A tryptophan on one of the target's helices was the landmark of this site, with side chains from two binder helices gathered around its broad ring. The target was ribosomal protein S18-alanine N-acetyltransferase from Lapidilactobacillus, or possibly one domain of it, and the binder was an 85-residue miniprotein.

Target sequence: MKYPYLFTLAGHDYYLRPLVAGDLDQVLVVERELYAGMLPWSRWVFLNEINHQSQRLYWGLFTPDDQLIGYIGCWLKFRESHITNLAIAKDWQGRGLGRFLMKKMIVVAQAHQCQIVTLEARTDNLPALNLYHQLGFIDQKVRVNYYDYDHSDAVSMCLSLNKK

Starting binder sequence: MTRAERFLALAREAVREGGADISDAEIDEFLRQALRAMGGRYLEFAPGVEPSDDPLDYDAYSEEVLAFMLDLVRDFVALRRAEAQ

This is the structural model for those sequences.
């Protein structure tokens, strides 16, 4: 995929590019906004993921004036794409951007000959669960007290990428 | 010495050698998050050991995975050291 990836959605322009270490402060602002001031990932884990290009893909979603408004990340190994993060800044939600990012990452997983896409999501995040179900993800397992920051539960979900 | 005890000793040694101020709790937090980011399906377990849902069940992993996890600790040390400068 050629970067920056320019696109228009519902009359608004955006771009995608790989996250770099310099984006981290803005990533953490979005994280704190979405998780009531808490950080599901420490800055050290984000930085480690962003600094290692092998088997990982982390995109930032930006406005044309270079405001970071979302991100998505995954691991690509053993014919599996594991989605680690999907976030859209609060003021930018409800515009189909989360769906767009997921669809792009699924296409990347297919291009890497992955057989499945996997993720964990909070059991109380109904908008995300609805999106993933609409994309064809199926629930696999509930993981009790999965998230350290607030002891919330997760559901593990899987999308089969079987050849058609 | 259990495999977990040996791994933790090596992890603490890596922190000391790197000259970083990192607590055991910070090592645990980093490893849990980093291992979960990988999705878990390719973390090989030791022969004859039942799979564990606890990412920090160090006794459950193969020697190859434990060595990889020690490399993750070294990466954390390097990142923490760079910030302290």
């Amino acid at each position: 995929m050629k970067y920056p990836y320019l696109f228009t959605l519902a009359g608004h322009d955006y771009y995608l590019r790989p996250l770099v270490a310099g984006d981290l402060d803005q990533v953490l602002v979005v994280e704190r906004e979405l998780y009531a001031g808490m950080l599901p990932w420490s800055r050290w884990v984000f930085l480690n993921e962003i600094n290692h290009q092998s088997q990982r893909l982390y995109w930032g979603l930006f406005t044309p004036d270079d405001q970071l408004i979302g991100y998505i990340g995954c691991w690509l190994k053993f014919r599996e794409s594991h989605i680690t993060n999907l976030a859209i800044a609060k003021d930018w939600q409800g515009r189909g951007l989360g769906r767009f990012l997921m669809k792009k990452m699924i296409v990347v997983a297919q291009a890497h000959q992955c057989q499945i896409v996997t993720l964990e999501a909070r059991t109380d995040n109904l908008p995300a669960l609805n999106l993933y179900h609409q994309l064809g993800f199926i629930d696999q397992k509930v993981r009790v007290n999965y998230y350290d920051y607030d002891h919330s539960d997760a559901v593990s979900m899987c999308l089969s990428l079987n050849k058609k | 010495m259990t495999r977990a005890e040996r791994f933790l000793a090596l992890a603490r040694e890596a922190v000391r050698e790197g000259g970083a101020d990192i607590s055991d709790a910070e090592i645990d937090e980093f490893l849990r998050q980093a291992l979960r980011a990988m999705g878990g399906r390719y973390l090989e377990f030791a022969p004859g050991v039942e799979p564990s849902d606890d990412p920090l069940d160090y006794d459950a992993y193969s020697e190859e995975v434990l060595a990889f996890m020690l490399d993750l600790v070294r990466d954390f040390v390097a990142l923490r050291r760079a910030e302290a400068q």

Nothing was measured at the bench; all structures and outcomes were computed.

In the starting model, that tryptophan, W44, was met by F30 from the binder's second helix and by F76, L79, R80 and E83 from its third. The second helix also ran past the target's P40, W41, S42 and V45 and reached W75. The binder loop that followed supplied salt bridges, from R41 to the target's E80 and from D53 to the target's K141 and R143. Each variant was built on the current lead, the best design up to that point, and compared with it.

Adding F30W+A34M to the binder was predicted to make binding far weaker. In the second helix, F30 had rested against the target's W44, V45 and N48, while A34 only grazed V45. With both enlarged, the binder could no longer be placed reliably. Crowding is a reasonable guess, but the blame could not be divided between the substitutions. The starting design remained the current lead.

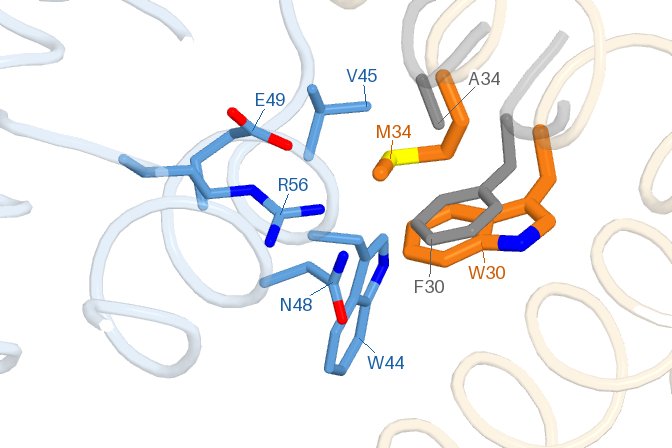
F30W+A34M is shown near target residues W44, V45, N48 and E49, with old side chains in gray, new ones in orange and the target's in blue. These views use one predicted model apiece and draw its polar contacts as dashes; the text follows the consensus of the predictions, so the two can differ.

The binder with D53T+F76Y fell far short of the current lead in predicted binding. Its loop residue D53 had paired with the target's K141 and R143, and F76 in the third helix had lain against the target's W44. Threonine removes the charge from the first contact, and tyrosine brings a polar hydroxyl to the second. Either could have done harm, and the variant gave no dependable bound structure to inspect.

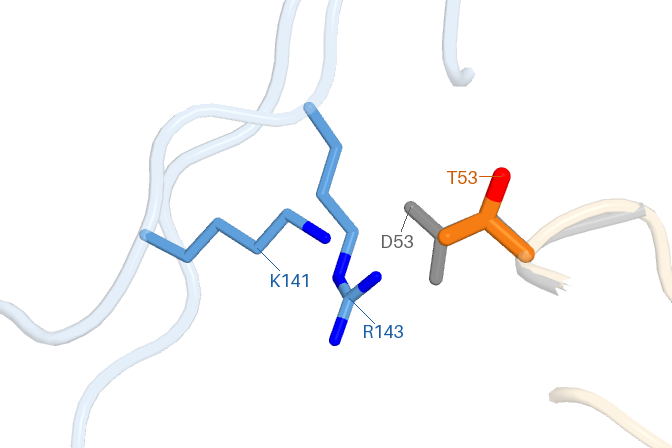
D53T is shown beside target residues K141 and R143, with the variant laid onto the earlier design's pose.

For variant A37M, the computed affinity was lower than that of the current lead. The small second-helix alanine had touched the target's W41, and methionine extended that contact to V45, E49 and T84. Elsewhere, the binder's R36 and R41 found new contacts, but Q33 lost its hydrogen bond to the target's P40 backbone and D53 lost its salt bridge to the target's K141. The longer side chain may have nudged the helix out of position, so touching more of the target need not mean fitting it better.

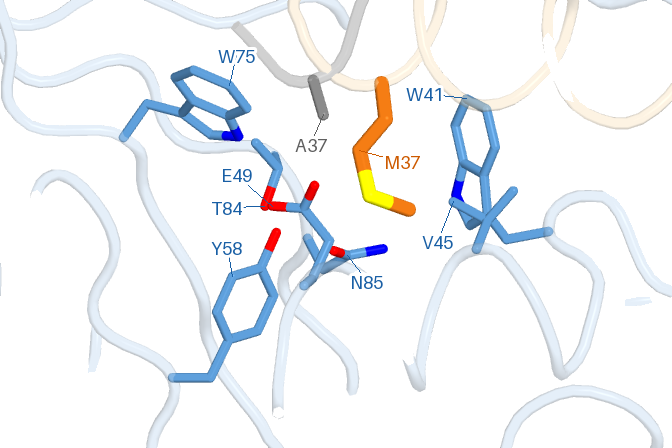
A37M is shown among target residues including W41, V45, E49 and T84.

When edited by A34I, the binder was expected to hold the target more strongly. Where alanine had hardly reached the target's V45, isoleucine settled against it, plausibly filling a small hydrophobic gap. The backbones of binder residues R36, A37 and G39 also gained hydrogen bonds to the target's Y146, H82 and R143, respectively. The binder's D53 lost its salt bridges, which suggests that they were dispensable in this arrangement. A34I was carried forward in the new current lead.

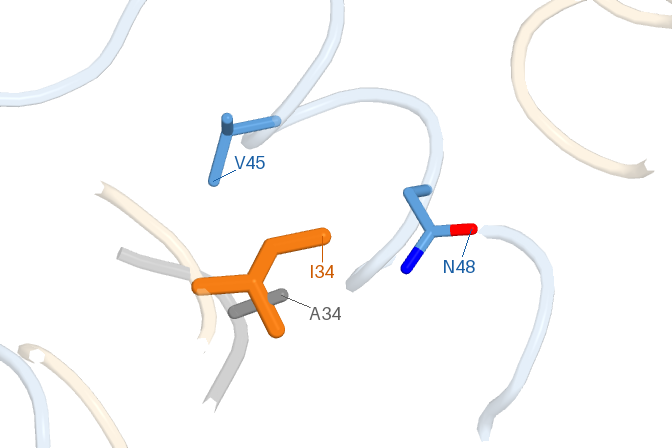
A34I is shown next to target residues V45 and N48.

Carrying Q33V, the binder was modelled to bind far worse than the current lead. From the second helix, glutamine had hydrogen-bonded to the backbone of the target's P40 and S42 while lying against W41 and V45. Valine is shorter, has no side-chain hydrogen-bonding group and is less comfortable in a helix. Any of these differences might explain why no convincing complex emerged.

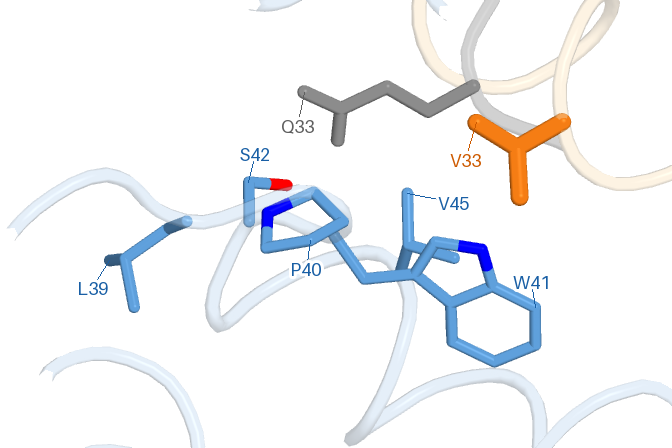
Q33V is shown with target residues L39, P40, W41, S42 and V45.

Introducing D75E+E83Q into the third helix weakened predicted binding greatly. Glutamate at binder position 75 kept the hydrogen bond and packing that aspartate had made with the target's H52. Glutamine at 83 still touched the target's W44 but, being neutral, gave up the salt bridge to R43. Hydrogen bonds from the binder's R36, G39 and R41 disappeared too. The lost charge was an obvious suspect, although neither substitution was tested alone.

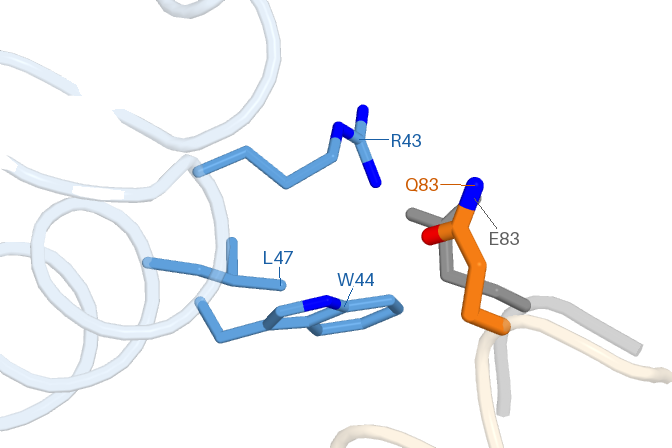
E83Q is shown beside target residues R43, W44 and L47.

The binder with R36Y+Y42M was predicted to underperform the current lead. In the second helix, R36 had made a salt bridge to the target's D148 and a backbone hydrogen bond to Y146, whereas tyrosine simply leaned on Y146. In the binder's loop, methionine preserved Y42's packing against the target's W75, K77 and F78, and touched E80 without hydrogen-bonding to it. Both substitutions traded polar interactions for packing, and either might have caused the decline.

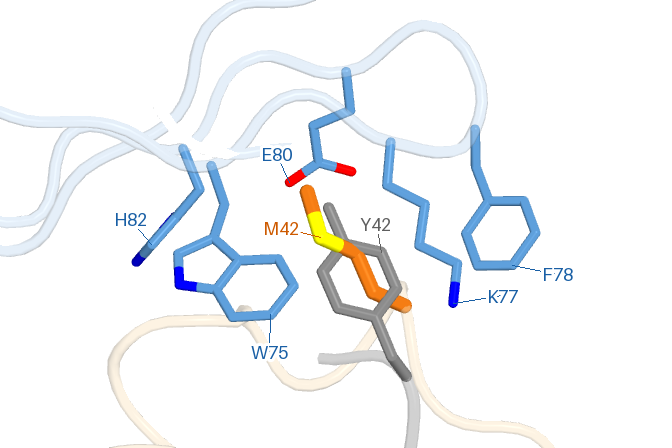
Y42M is shown with target residues W75, K77, F78, E80 and H82.

Variant F30Y had a far lower computed affinity than the current lead. Phenylalanine had fitted against the target's W44, V45 and N48, and adding just a hydroxyl left the binder without a trustworthy placement. The space may have been too tight, or the hydroxyl may have been buried without a partner. A snug fit around phenylalanine would also be consistent with the earlier variant containing F30W.

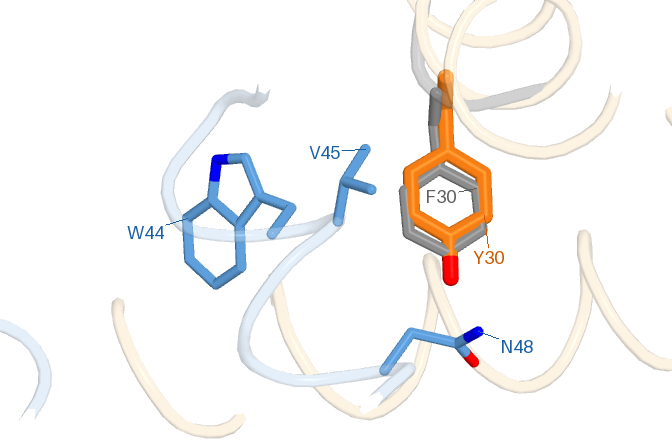
F30Y is shown against target residues W44, V45 and N48.

With the substitution Y42F, the binder was expected to bind about as strongly as before. The loop's aromatic ring stayed against the target's W75, K77 and F78 and also packed against E80 and H82, while the hydrogen bond to E80 vanished. That bond apparently mattered little, or the added packing made up for it. With no clear gain, the current lead kept its tyrosine.

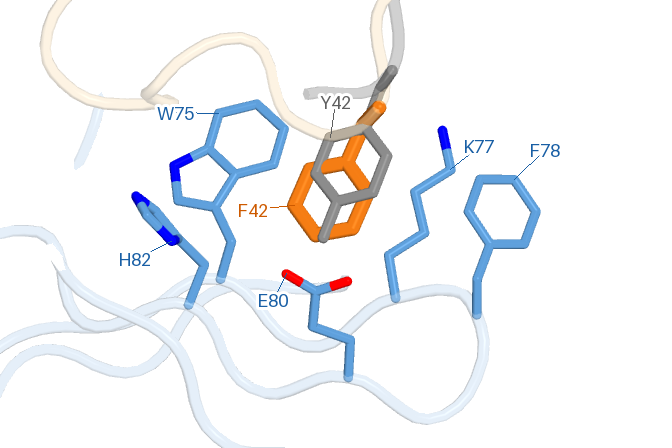
Y42F is shown among target residues W75, K77, F78, E80 and H82.

Bearing M38Y, the binder bound much worse than the current lead in the prediction. The flexible second-helix methionine had lain against the target's W75, but with tyrosine there was no credible docked arrangement. A rigid, bulky ring was probably hard to accommodate in that space.

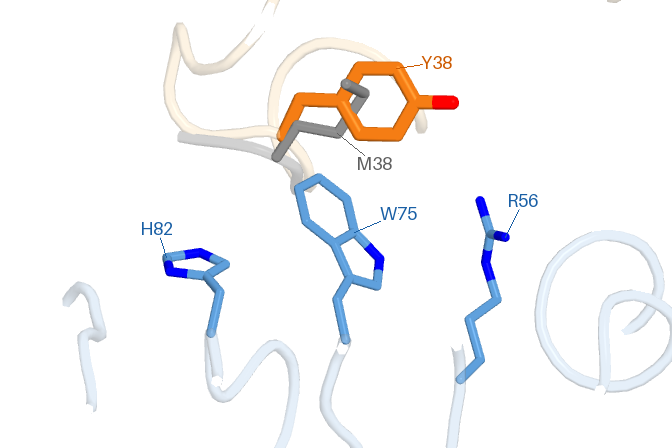
M38Y is shown near target residues R56, W75 and H82.

Adding I34S+M38H was predicted to weaken binding. Serine only brushed the target's V45, giving up the packing that isoleucine had supplied, while histidine maintained contact with the target's W75. The backbone hydrogen bonds from binder residues A37 and G39, which had arrived with A34I, were lost. This looked like a reversal of that earlier gain, though the histidine could have contributed as well.

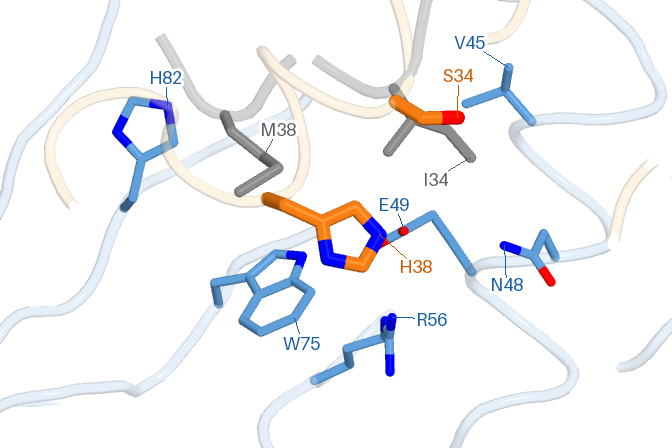
I34S+M38H is shown with target residues including V45, N48, W75 and H82.

The binder with M38V trailed the current lead in modelled affinity. Valine still reached the target's W75, and the binder's D53 regained its salt bridges, but the backbones of R36, A37 and G39 lost their hydrogen bonds to the target. A short, branched side chain may have changed how the end of the second helix sat. None of the replacements tried at position 38 had produced a variant to match methionine.

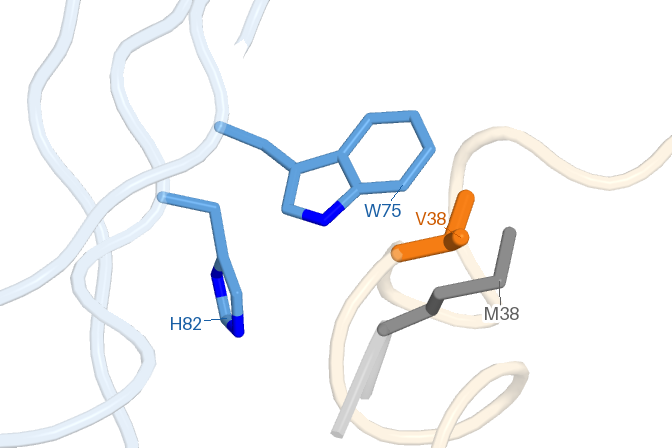
M38V is shown beside target residues W75 and H82.

For variant D75Y, predicted affinity was higher than that of the current lead. The third-helix aspartate had touched and hydrogen-bonded to the target's H52. Tyrosine lay across both N48 and H52 and hydrogen-bonded to N51, so a ring with a polar tip seemed well suited to this polar patch of the target. The binder's second helix adjusted too: I34 moved its contact from the target's V45 to N48, Q33 released the target's P40 and S42 backbone, and E29 formed hydrogen bonds with S42. D75Y joined A34I in the current lead.

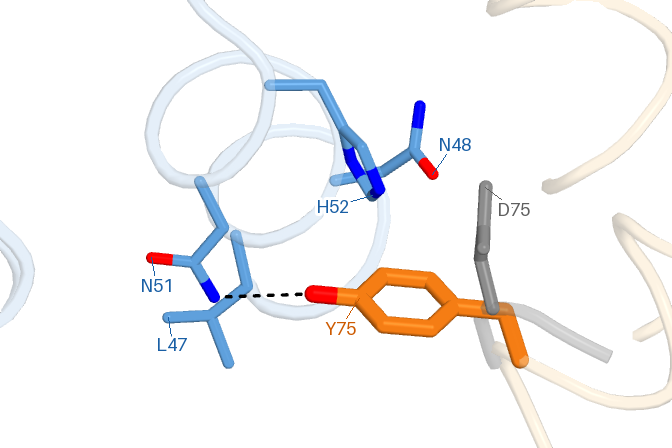
D75Y is shown with target residues L47, N48, N51 and H52.

Once edited by E29H+E44K, the binder was expected to bind more strongly than the current lead. In the second helix, E29 had engaged only the target's S42. Histidine packed against S42 and hydrogen-bonded to the P40 and S42 backbone and to D148, linking two target loops. Binder position 44, in a loop, made no lasting contact as either glutamate or lysine. The contacts point to H29 as the likelier contributor, but the charge reversal at 44 could have acted at a distance. Both substitutions were kept.

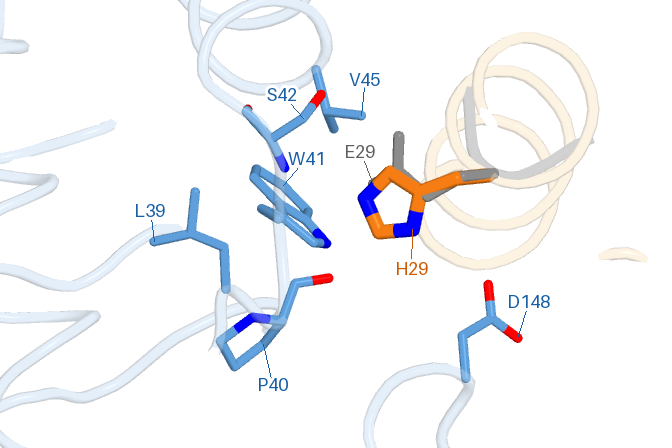
E29H is shown near target residues including P40, W41, S42 and D148.

Carrying I34E, the binder was computed to bind far worse than the current lead. Isoleucine had been resting against the target's N48, and with glutamate the model found no reliable way to seat the binder. Partly burying a charge is costly, which probably mattered at a position where isoleucine had also fared better than alanine.

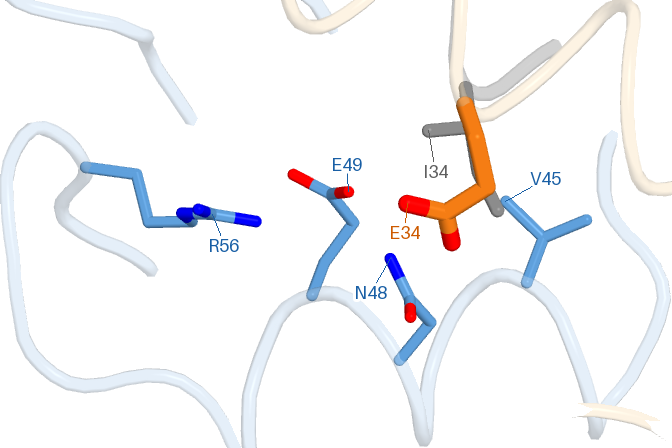
I34E is shown with target residues V45, N48, E49 and R56, with the variant laid onto the earlier design's pose.

The best design overall carried E29H+A34I+E44K+D75Y. It had a confidently modelled interface and was predicted to bind far better than the starting design.

Final binder sequence: MTRAERFLALAREAVREGGADISDAEIDHFLRQILRAMGGRYLKFAPGVEPSDDPLDYDAYSEEVLAFMLDLVRYFVALRRAEAQ

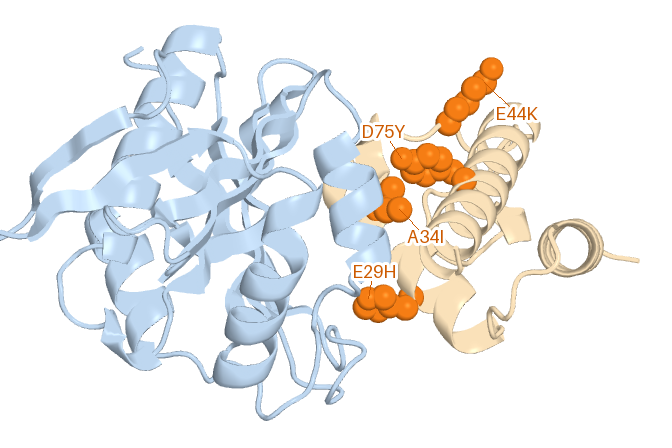
The whole final complex is shown with the target in pale blue, the binder in pale orange and the side chains that differ from the start as orange spheres.

Taken together, the predictions favored a closely fitted, largely hydrophobic center around the target's W44, V45 and N48. On the binder, that meant phenylalanine at 30 and isoleucine at 34, with F76, L79, R80 and E83 also surrounding the tryptophan. Farther along the second helix, they favored a small alanine at 37 and a flexible methionine at 38, while either tyrosine or phenylalanine served at loop position 42.

Around that center, they favored binder side chains that both pack and hydrogen-bond: glutamine at 33, tyrosine at 75 and probably histidine at 29, which was tested only alongside E44K. Charged binder residues completed the final interface, with R32 facing the target's D148, R41 its E80, and D53 its K141 and R143, although their separate contributions were not established. The modelled results argued against larger rings at binder position 30, valine at 33, a negative charge at 34, extra bulk at 37, and tyrosine or valine at 38. On the weaker evidence of paired substitutions, they also favored leaving the binder's R36, D53, F76 and E83 alone.